# Mutations in a minibinder against a bacterial DUF4314 domain-containing protein

Target, a bacterial DUF4314 domain-containing protein: MIDRSRAGVRCHTVRLLRTVEGNLPRGSQGAVESETENLGRHLILVRWDTGFSVPVFPEEIEIEELNFAAAA

Starting minibinder, 91 residues: SSEEELRIRVRFLRLASLREVVRLTEKMEGMSDEEAKEELRKFLEFLVGFGGDVPESIAEEVIREAAEHLPERYRRLFLEVLREYEREASQ

Computed backbone of the complex, before any changes:
Amino acid sequence: MIDRSRAGVRCHTVRLLRTVEGNLPRGSQGAVESETENLGRHLILVRWDTGFSVPVFPEEIEIEELNFAAAA
Amino acid sequence: SSEEELRIRVRFLRLASLREVVRLTEKMEGMSDEEAKEELRKFLEFLVGFGGDVPESIAEEVIREAAEHLPERYRRLFLEVLREYEREASQ
């Protein structure tokens, strides 16, 4: 199942992530695009602010839900 | 649509497999062939488990694409692992 319920949520990496498209240093920021579950693993596809979309495991990022509550 | 969902799953699988190839190549540095094969068995299990709902031809393509990104030493070991898996699956 593809889950888009957290699309747009901000996140950042908690360690260096090496990818074929380049490295994401610790603290790299991005926005969740989609997630998938029930294949034995949980993957989160993130559009990084550097312009790449690269999936991560949940333990590799921190969700920024508490940074700023929307005034609306 | 279920076809669009399948395409998104395949994209996740391809991107995840290539990301794992980079991690595994670094992790296997300095390992013996037997130690590296154990890691590559875990990698194959990841690919099979994650791609369980994709057509077999697509799963095979993703696995071969991953093998092509492995350095030659690890690619040869991975192909041995794949042959072992295929032999066991045919029983």
């Amino acid at each position: 199942m593809i889950d888009r319920s957290r699309a747009g949520v901000r996140c950042h990496t908690v360690r260096l992530l090496r990818t074929v498209e380049g490295n994401l240093p610790r603290g790299s920021q991005g926005a969740v695009e989609s997630e998938t579950e029930n294949l034995g693993r949980h993957l989160i596809l993130v559009r990084w602010d550097t312009g790449f979309s690269v999936p991560v495991f949940p333990e590799e990022i921190e969700i920024e839900e508490l940074n700023f509550a929307a005034a609306a | 649509s279920s076809e669009e969902e399948l395409r998104i799953r395949v994209r996740f699988l391809r991107l995840a497999s290539l990301r794992e190839v980079v991690r595994l190549t670094e992790k296997m540095e300095g390992m013996s062939d037997e130690e590296a094969k154990e890691e590559l068995r875990k990698f194959l299990e990841f690919l099979v488990g994650f791609g369980g709902d994709v057509p077999e031809s697509i799963a095979e393509e993703v696995i071969r694409e991953a093998a092509e990104h492995l350095p030659e030493r690890y690619r040869r070991l991975f192909l041995e692992v794949l042959r072992e898996y295929e032999r066991e699956a045919s029983q």

The site combined a β-strand surface of the target with neighbouring loops. Binder helix 1 made most of the starting contacts. Its E5, I8 and R9 lay against target I2, while F12 touched target I2, S34 to T36, L43 to L45 and P55. Further along, binder L15 met target P55, L18 and V22 met the target loop around V20, and R19 and E26 formed salt bridges with target E60 and R18, respectively. From helix 2, binder F46 rested on target R41, and F50 on target T36 and L43.

All structures and binding effects are model predictions, untested by any assay. Each candidate was made by mutating the incumbent, the best binder so far, and was compared with it.

## 1. R23L

The affinity conferred by R23L was predicted to roughly equal that of the incumbent. Neither side chain held a stable target contact from this helix 1 position, although binder R19 lost its packing against target T19. The mutation was not kept.

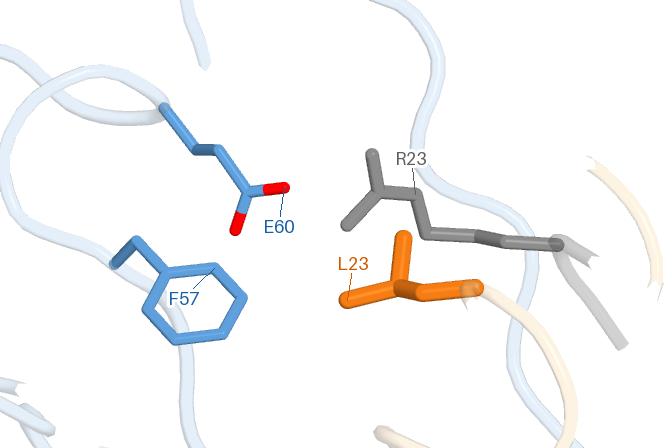
R23L near target F57 and E60, with the old side chain in gray, the new one in orange and target residues in blue. Each close-up shows one of several predicted models, with close polar atoms joined by dashes; the description keeps to bonds found in a majority of the models.

## 2. R9V + F12K

R9V + F12K was predicted to make the binder inferior to the incumbent, and the complex could not be modelled reliably. Binder R9 had touched target I2, and F12 had covered a patch including target L43 and L45. Placing a charge on that largely nonpolar surface was a plausible cause, but R9V may have contributed.

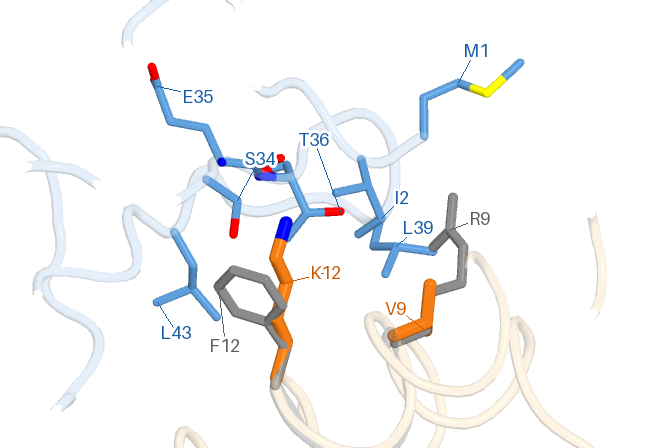
R9V + F12K laid onto the earlier pose, with target M1, I2, S34, E35, T36, L39 and L43.

## 3. E5I + V22G

The computed verdict on E5I + V22G was weaker binding, with no dependable placement on the target. Binder E5 had rested on target I2, and V22 on target R18, T19 and V20. Glycine offers no side chain for that loop and tends to destabilize helices, which may explain the loss.

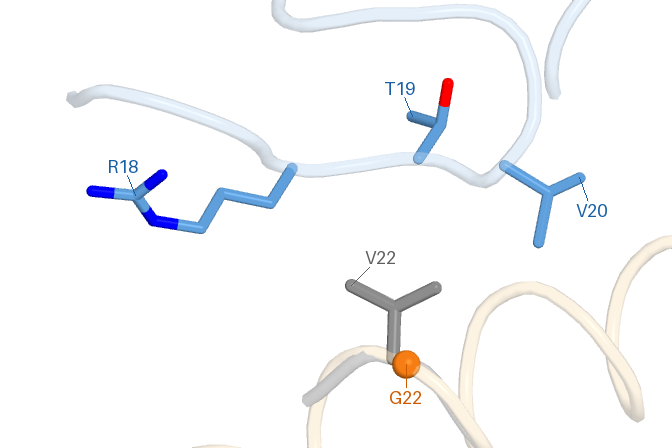
V22G laid onto the earlier pose, beside target R18, T19 and V20.

## 4. E5I + R9H

The modelled affinity of E5I + R9H about matched the incumbent's. Binder H9 preserved the contact with target I2, whereas I5 gave it up. Elsewhere, binder E20 gained a salt bridge with target R41, and R19 slipped off target T19. The pair was not kept, but its tolerance pointed toward V22G as the liability in candidate 3.

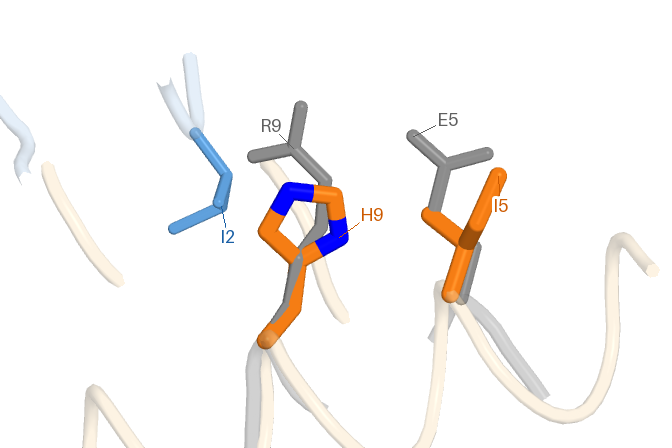
E5I + R9H beside target I2, with the old binder laid onto the new pose.

## 5. I8L + R23L

I8L + R23L was predicted to bind better and became the incumbent. Leucine, branched further from the backbone than isoleucine, shifted position 8 from target I2 to target R4, while binder L23 only grazed target F57. Binder R19 gained a hydrogen bond to the target R18 backbone, E20 a salt bridge with target R41, and F46 a backbone hydrogen bond to target N38; F12 lost target P55. Since R23L alone had been neutral, the gain probably depended on I8L, alone or in combination.

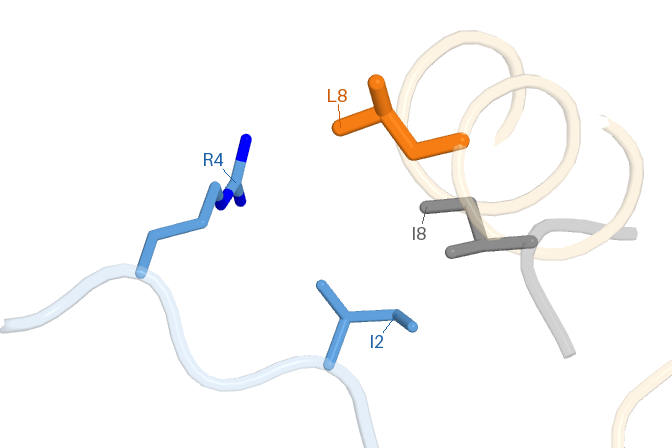
I8L beside target I2 and R4.

## 6. K27E

The predicted verdict on K27E was worsened binding. Neither residue at this helix 1 position had a lasting target contact, yet binder L8 lost target R4, F46 lost its packing on target N38, and F50 lost its backbone hydrogen bond to that residue. Any effect of the charge reversal was presumably indirect.

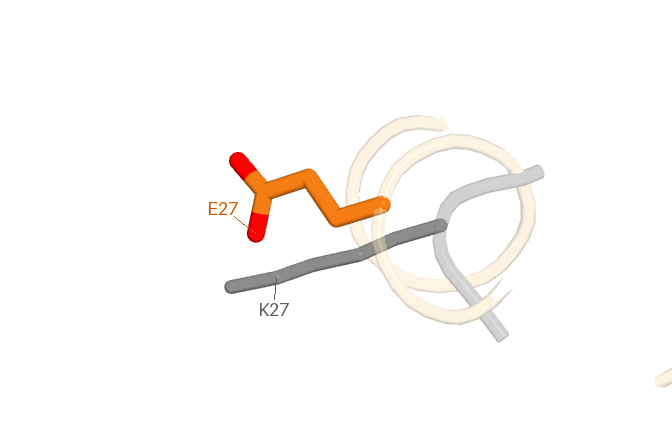
K27E, with no target residue close enough to draw.

## 7. R9Q

The affinity conferred by R9Q was predicted to trail the incumbent's. Binder R9 had lain against target I2, whereas the shorter glutamine only brushed target M1. Binder L8 also left target R4, and F46 left target N38, suggesting that losing the I2 contact unsettled other parts of the interface.

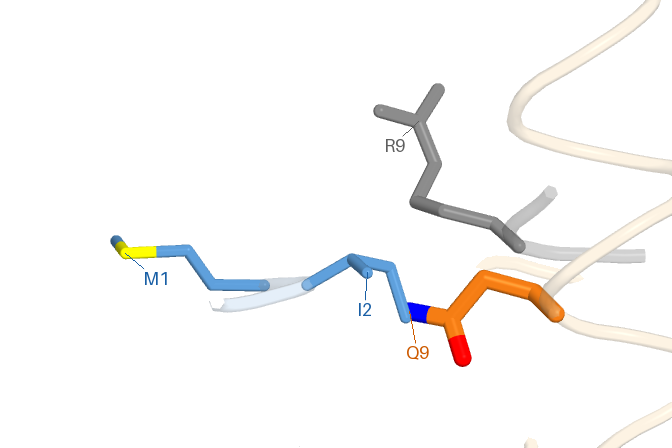
R9Q beside target M1 and I2.

## 8. G49N + L82I

G49N + L82I was expected to leave the binder inferior, and its position on the target was uncertain. Binder G49, in helix 2, had just reached target N38, while L82, in helix 4, had no stable target contact. The contacts did not show which mutation was responsible.

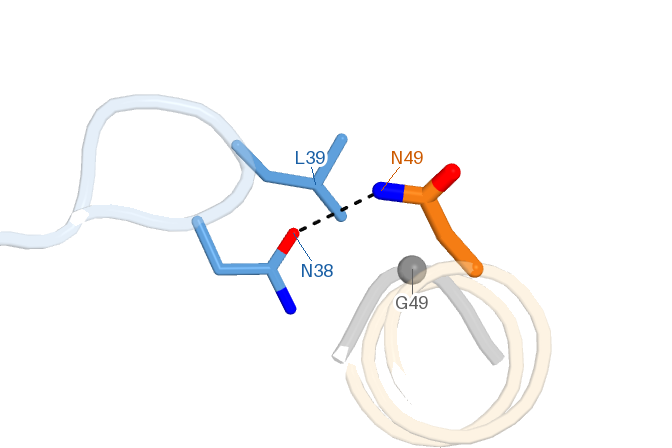
G49N near target N38 and L39.

## 9. E20M + F50M

The computed verdict on E20M + F50M was improved binding, and both were carried forward. In helix 1, binder M20 exchanged the salt bridge with target R41 for a light touch on target F57. In helix 2, M50 kept the packing and backbone hydrogen bond with target N38 but lost F50's contacts with target T36 and L43. Flexible methionines may have fitted more easily, although the contacts did not explain the gain.

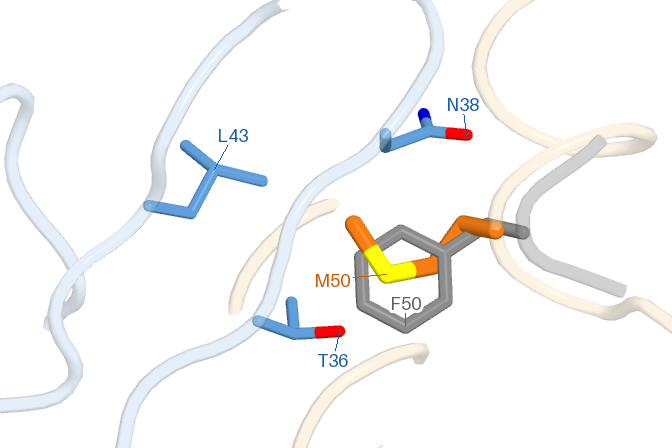
F50M beside target T36, N38 and L43.

## 10. F46Y

The predicted affinity with F46Y fell far below the incumbent's. Binder F46 had packed against target N38 and L43 and made a backbone hydrogen bond to N38; tyrosine lay against target L39 and R41 instead. Binder M50 also lost its hydrogen bond to target N38, and L15 lost target L45. The added hydroxyl apparently could not be accommodated without disturbing helix 2's fit.

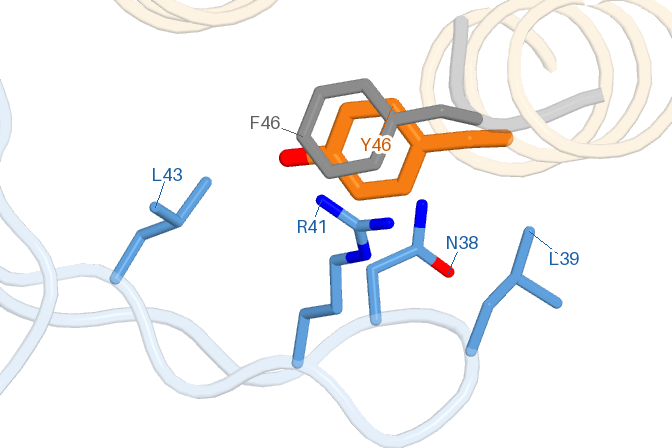
F46Y among target N38, L39, R41 and L43.

## 11. R9G + F12Y

R9G + F12Y was predicted to make the binder far inferior. Binder G9 gave up a marginal contact with target I2. Y12 gained hydrogen bonds to target S34 and the E35 backbone but lost L43, while binder L15 lost target L45 and R19 lost its bond to the target R18 backbone. The new hydrogen bonds may not have repaid the lost packing, and glycine may also have weakened helix 1.

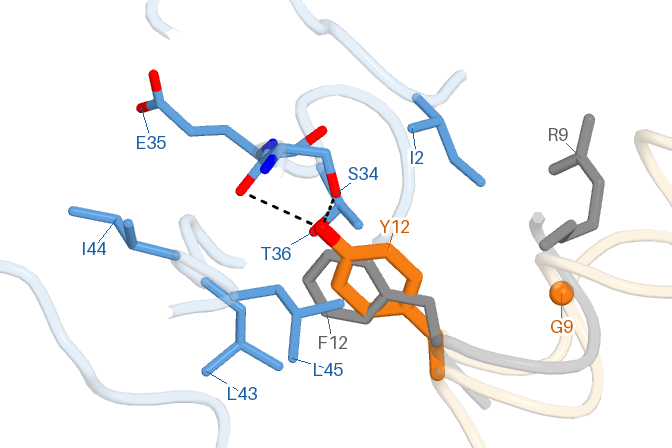
R9G + F12Y with target I2, S34, E35, T36, L43, I44 and L45.

## 12. E38R + G49N

The modelled verdict on E38R + G49N was improved binding, making it the incumbent. Binder position 38, in helix 2, had no stable target contact before or after. Where glycine had merely grazed target N38, binder N49 hydrogen-bonded to it and packed against target L39, and F46 gained target R41. This amide pairing was a plausible benefit, but G49N was never tested alone and had fared worse with L82I on an earlier incumbent.

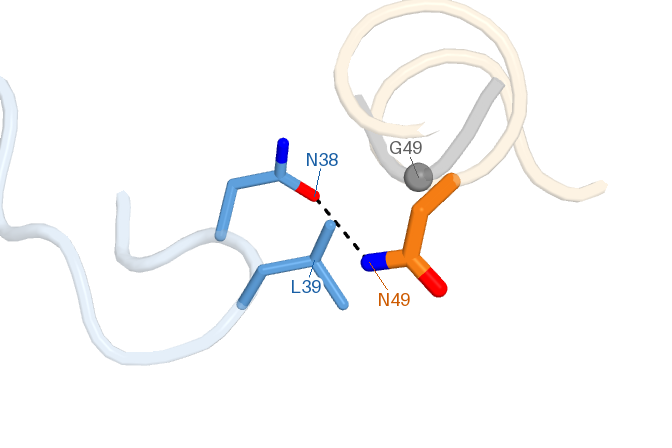
G49N beside target N38 and L39.

## 13. L8R + R19Y

The affinity conferred by L8R + R19Y was predicted to trail far behind, and no reliable complex emerged. Binder L8 had lightly touched target I2 and R4. Binder R19 had formed a salt bridge with target E60 and hydrogen bonds to the target R18 and P55 backbones. Tyrosine could not reproduce that network, and arginine at position 8 may additionally have repelled target R4.

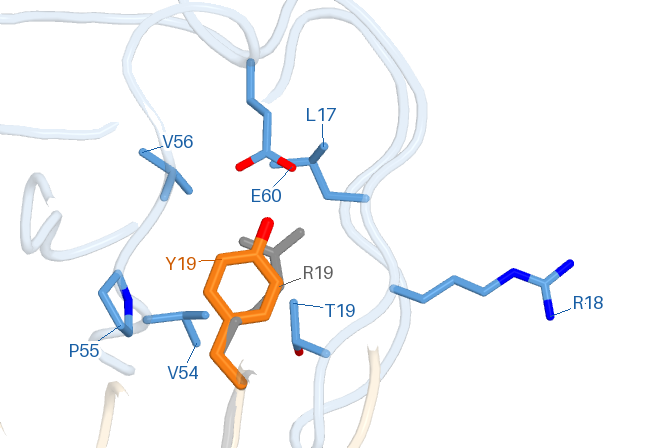
R19Y laid onto the earlier pose, with target L17, R18, T19, V54, P55, V56 and E60.

## 14. R11Q + E26L

R11Q + E26L was expected to leave the binder far inferior, with its binding mode unresolved. In helix 1, binder R11 had paired with target E33 and hydrogen-bonded to target S53, while E26 had paired with target R18. Neutral replacements ruled out both salt bridges, a likely cause whose parts could not be separated here.

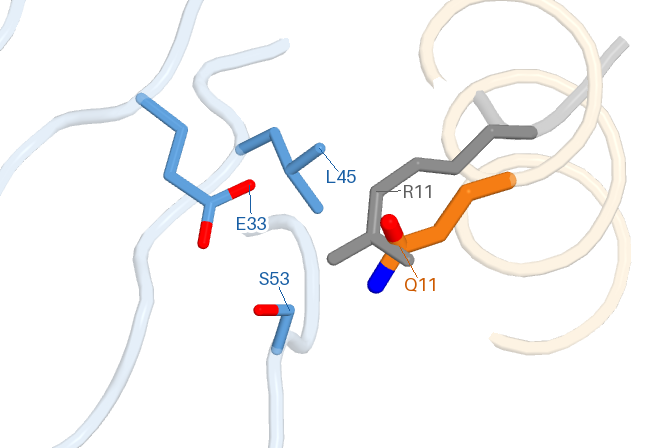
R11Q near target E33, L45 and S53.

## 15. K37R

The predicted verdict on K37R was weaker binding. This helix 2 mutation conserved the charge, and neither side chain engaged the target steadily. The contacts offered no explanation.

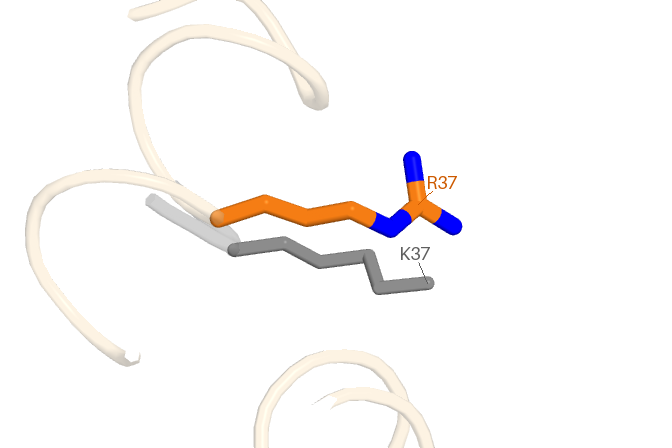
K37R, with no target residue near enough to show.

## 16. L15H + M50H

The computed affinity of L15H + M50H lay far below the incumbent's, and the binder could not be placed with confidence. Binder L15 had sat on target L45 and P55, and M50 on target N38. A rigid, polar imidazole may have suited either position poorly, particularly the nonpolar surface under L15.

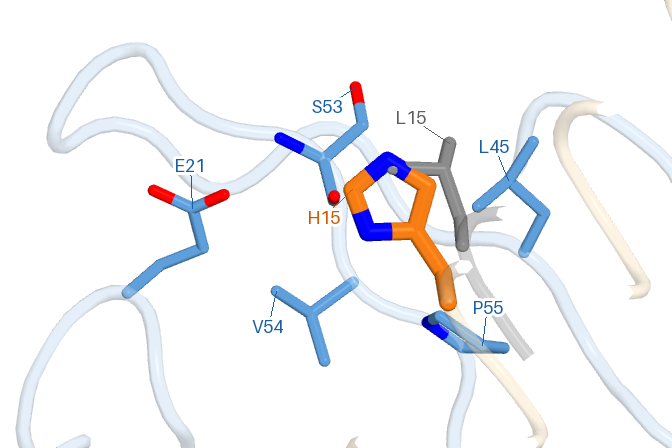
L15H near target E21, L45, S53, V54 and P55.

## 17. G52K

G52K was predicted to make the binder superior and was carried forward. This loop position after helix 2 had no stable target contact with either residue, although binder E5 gained packing on target I2. An effect on loop shape or overall charge was possible, but no direct contact accounted for the gain.

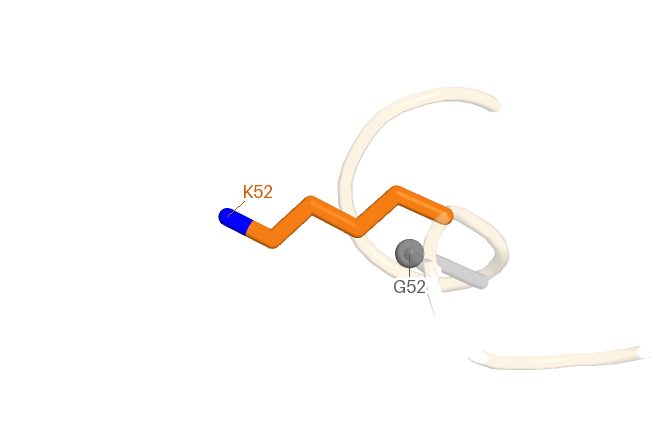
G52K, with no target residue within drawing range.

## 18. R9H + R19F

The modelled verdict on R9H + R19F was much weaker binding. Binder H9 still touched target I2, although E5 and L8 lost it. F19 packed along target V54 to F57 but forfeited the E60 salt bridge and the hydrogen bonds to the target R18 and P55 backbones. Because R9H had been tolerated in candidate 4, losing this polar network was the likelier cause.

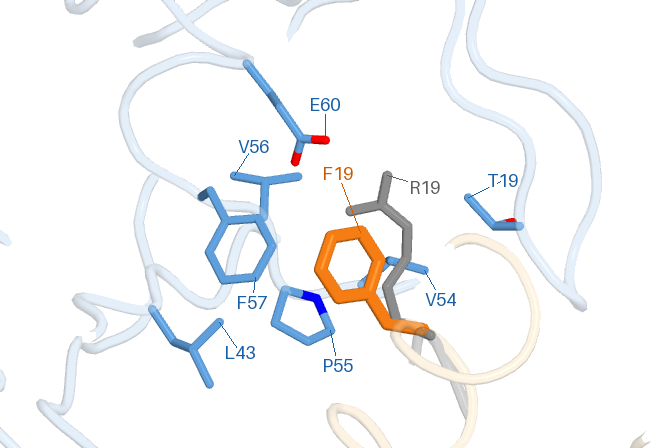
R19F with target T19, L43, V54, P55, V56, F57 and E60.

## 19. R11M

The affinity conferred by R11M was predicted to fall far short of the incumbent's. Methionine retained the packing on target L45 but lost the salt bridge with target E33 and the hydrogen bond to target S53. Binder E5 also lost its bond to the target I2 backbone, F12 lost target I44, and L15 lost target L45. This single mutation suggested that position 11 needed arginine's charged tip as well as its aliphatic stem.

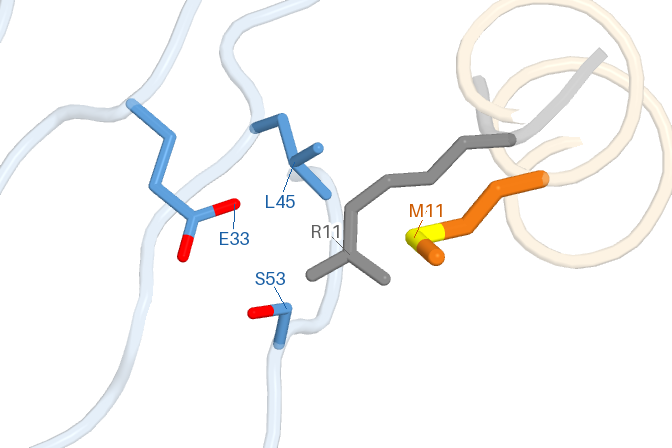
R11M beside target E33, L45 and S53.

## Final design and target preferences

The best design was candidate 17, carrying I8L + E20M + R23L + E38R + G49N + F50M + G52K. It was predicted to bind far better than the starting binder, through a confidently modelled interface.

Final sequence: SSEEELRLRVRFLRLASLRMVVLLTEKMEGMSDEEAKRELRKFLEFLVNMGKDVPESIAEEVIREAAEHLPERYRRLFLEVLREYEREASQ

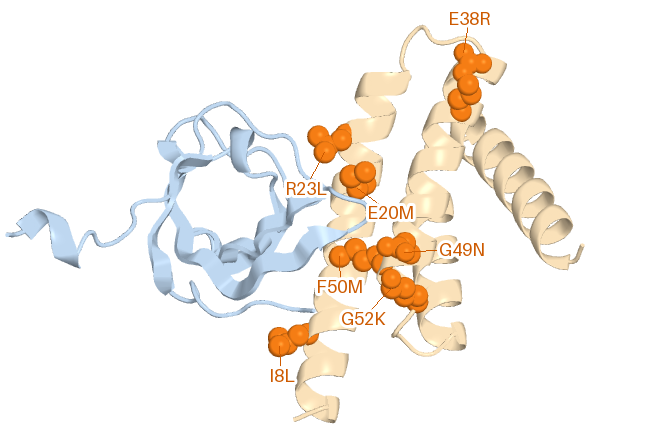
The final complex, with the target in pale blue, the binder in pale orange and side chains that differ from the start as orange spheres.

The predictions favored a nonpolar centre on helix 1: binder F12 over target L43 and L45, L15 on target L45 and P55, and V22 against the target R18 to V20 loop, with L8 and R9 covering target I2. Around it they favored complementary charges, with binder R11 reaching target E33 and S53, R19 reaching target E60 and nearby backbone, and E26 facing target R18. On helix 2, they favored F46, an amide at position 49 and methionine at 50, all engaging target N38. Apart from R9, R11 and F46, these preferences rested on contacts and paired mutations.

The predictions disfavored replacing R11 or R19 with uncharged residues, adding a hydroxyl at 46, and placing glutamine at 9. Candidates with more polar side chains at 12 or 15, or glycine within helix 1, also fared poorly. Changes at 27, 37 and 52 shifted predicted binding without steady contact with the target, so even positions outside the interface could not be assumed neutral.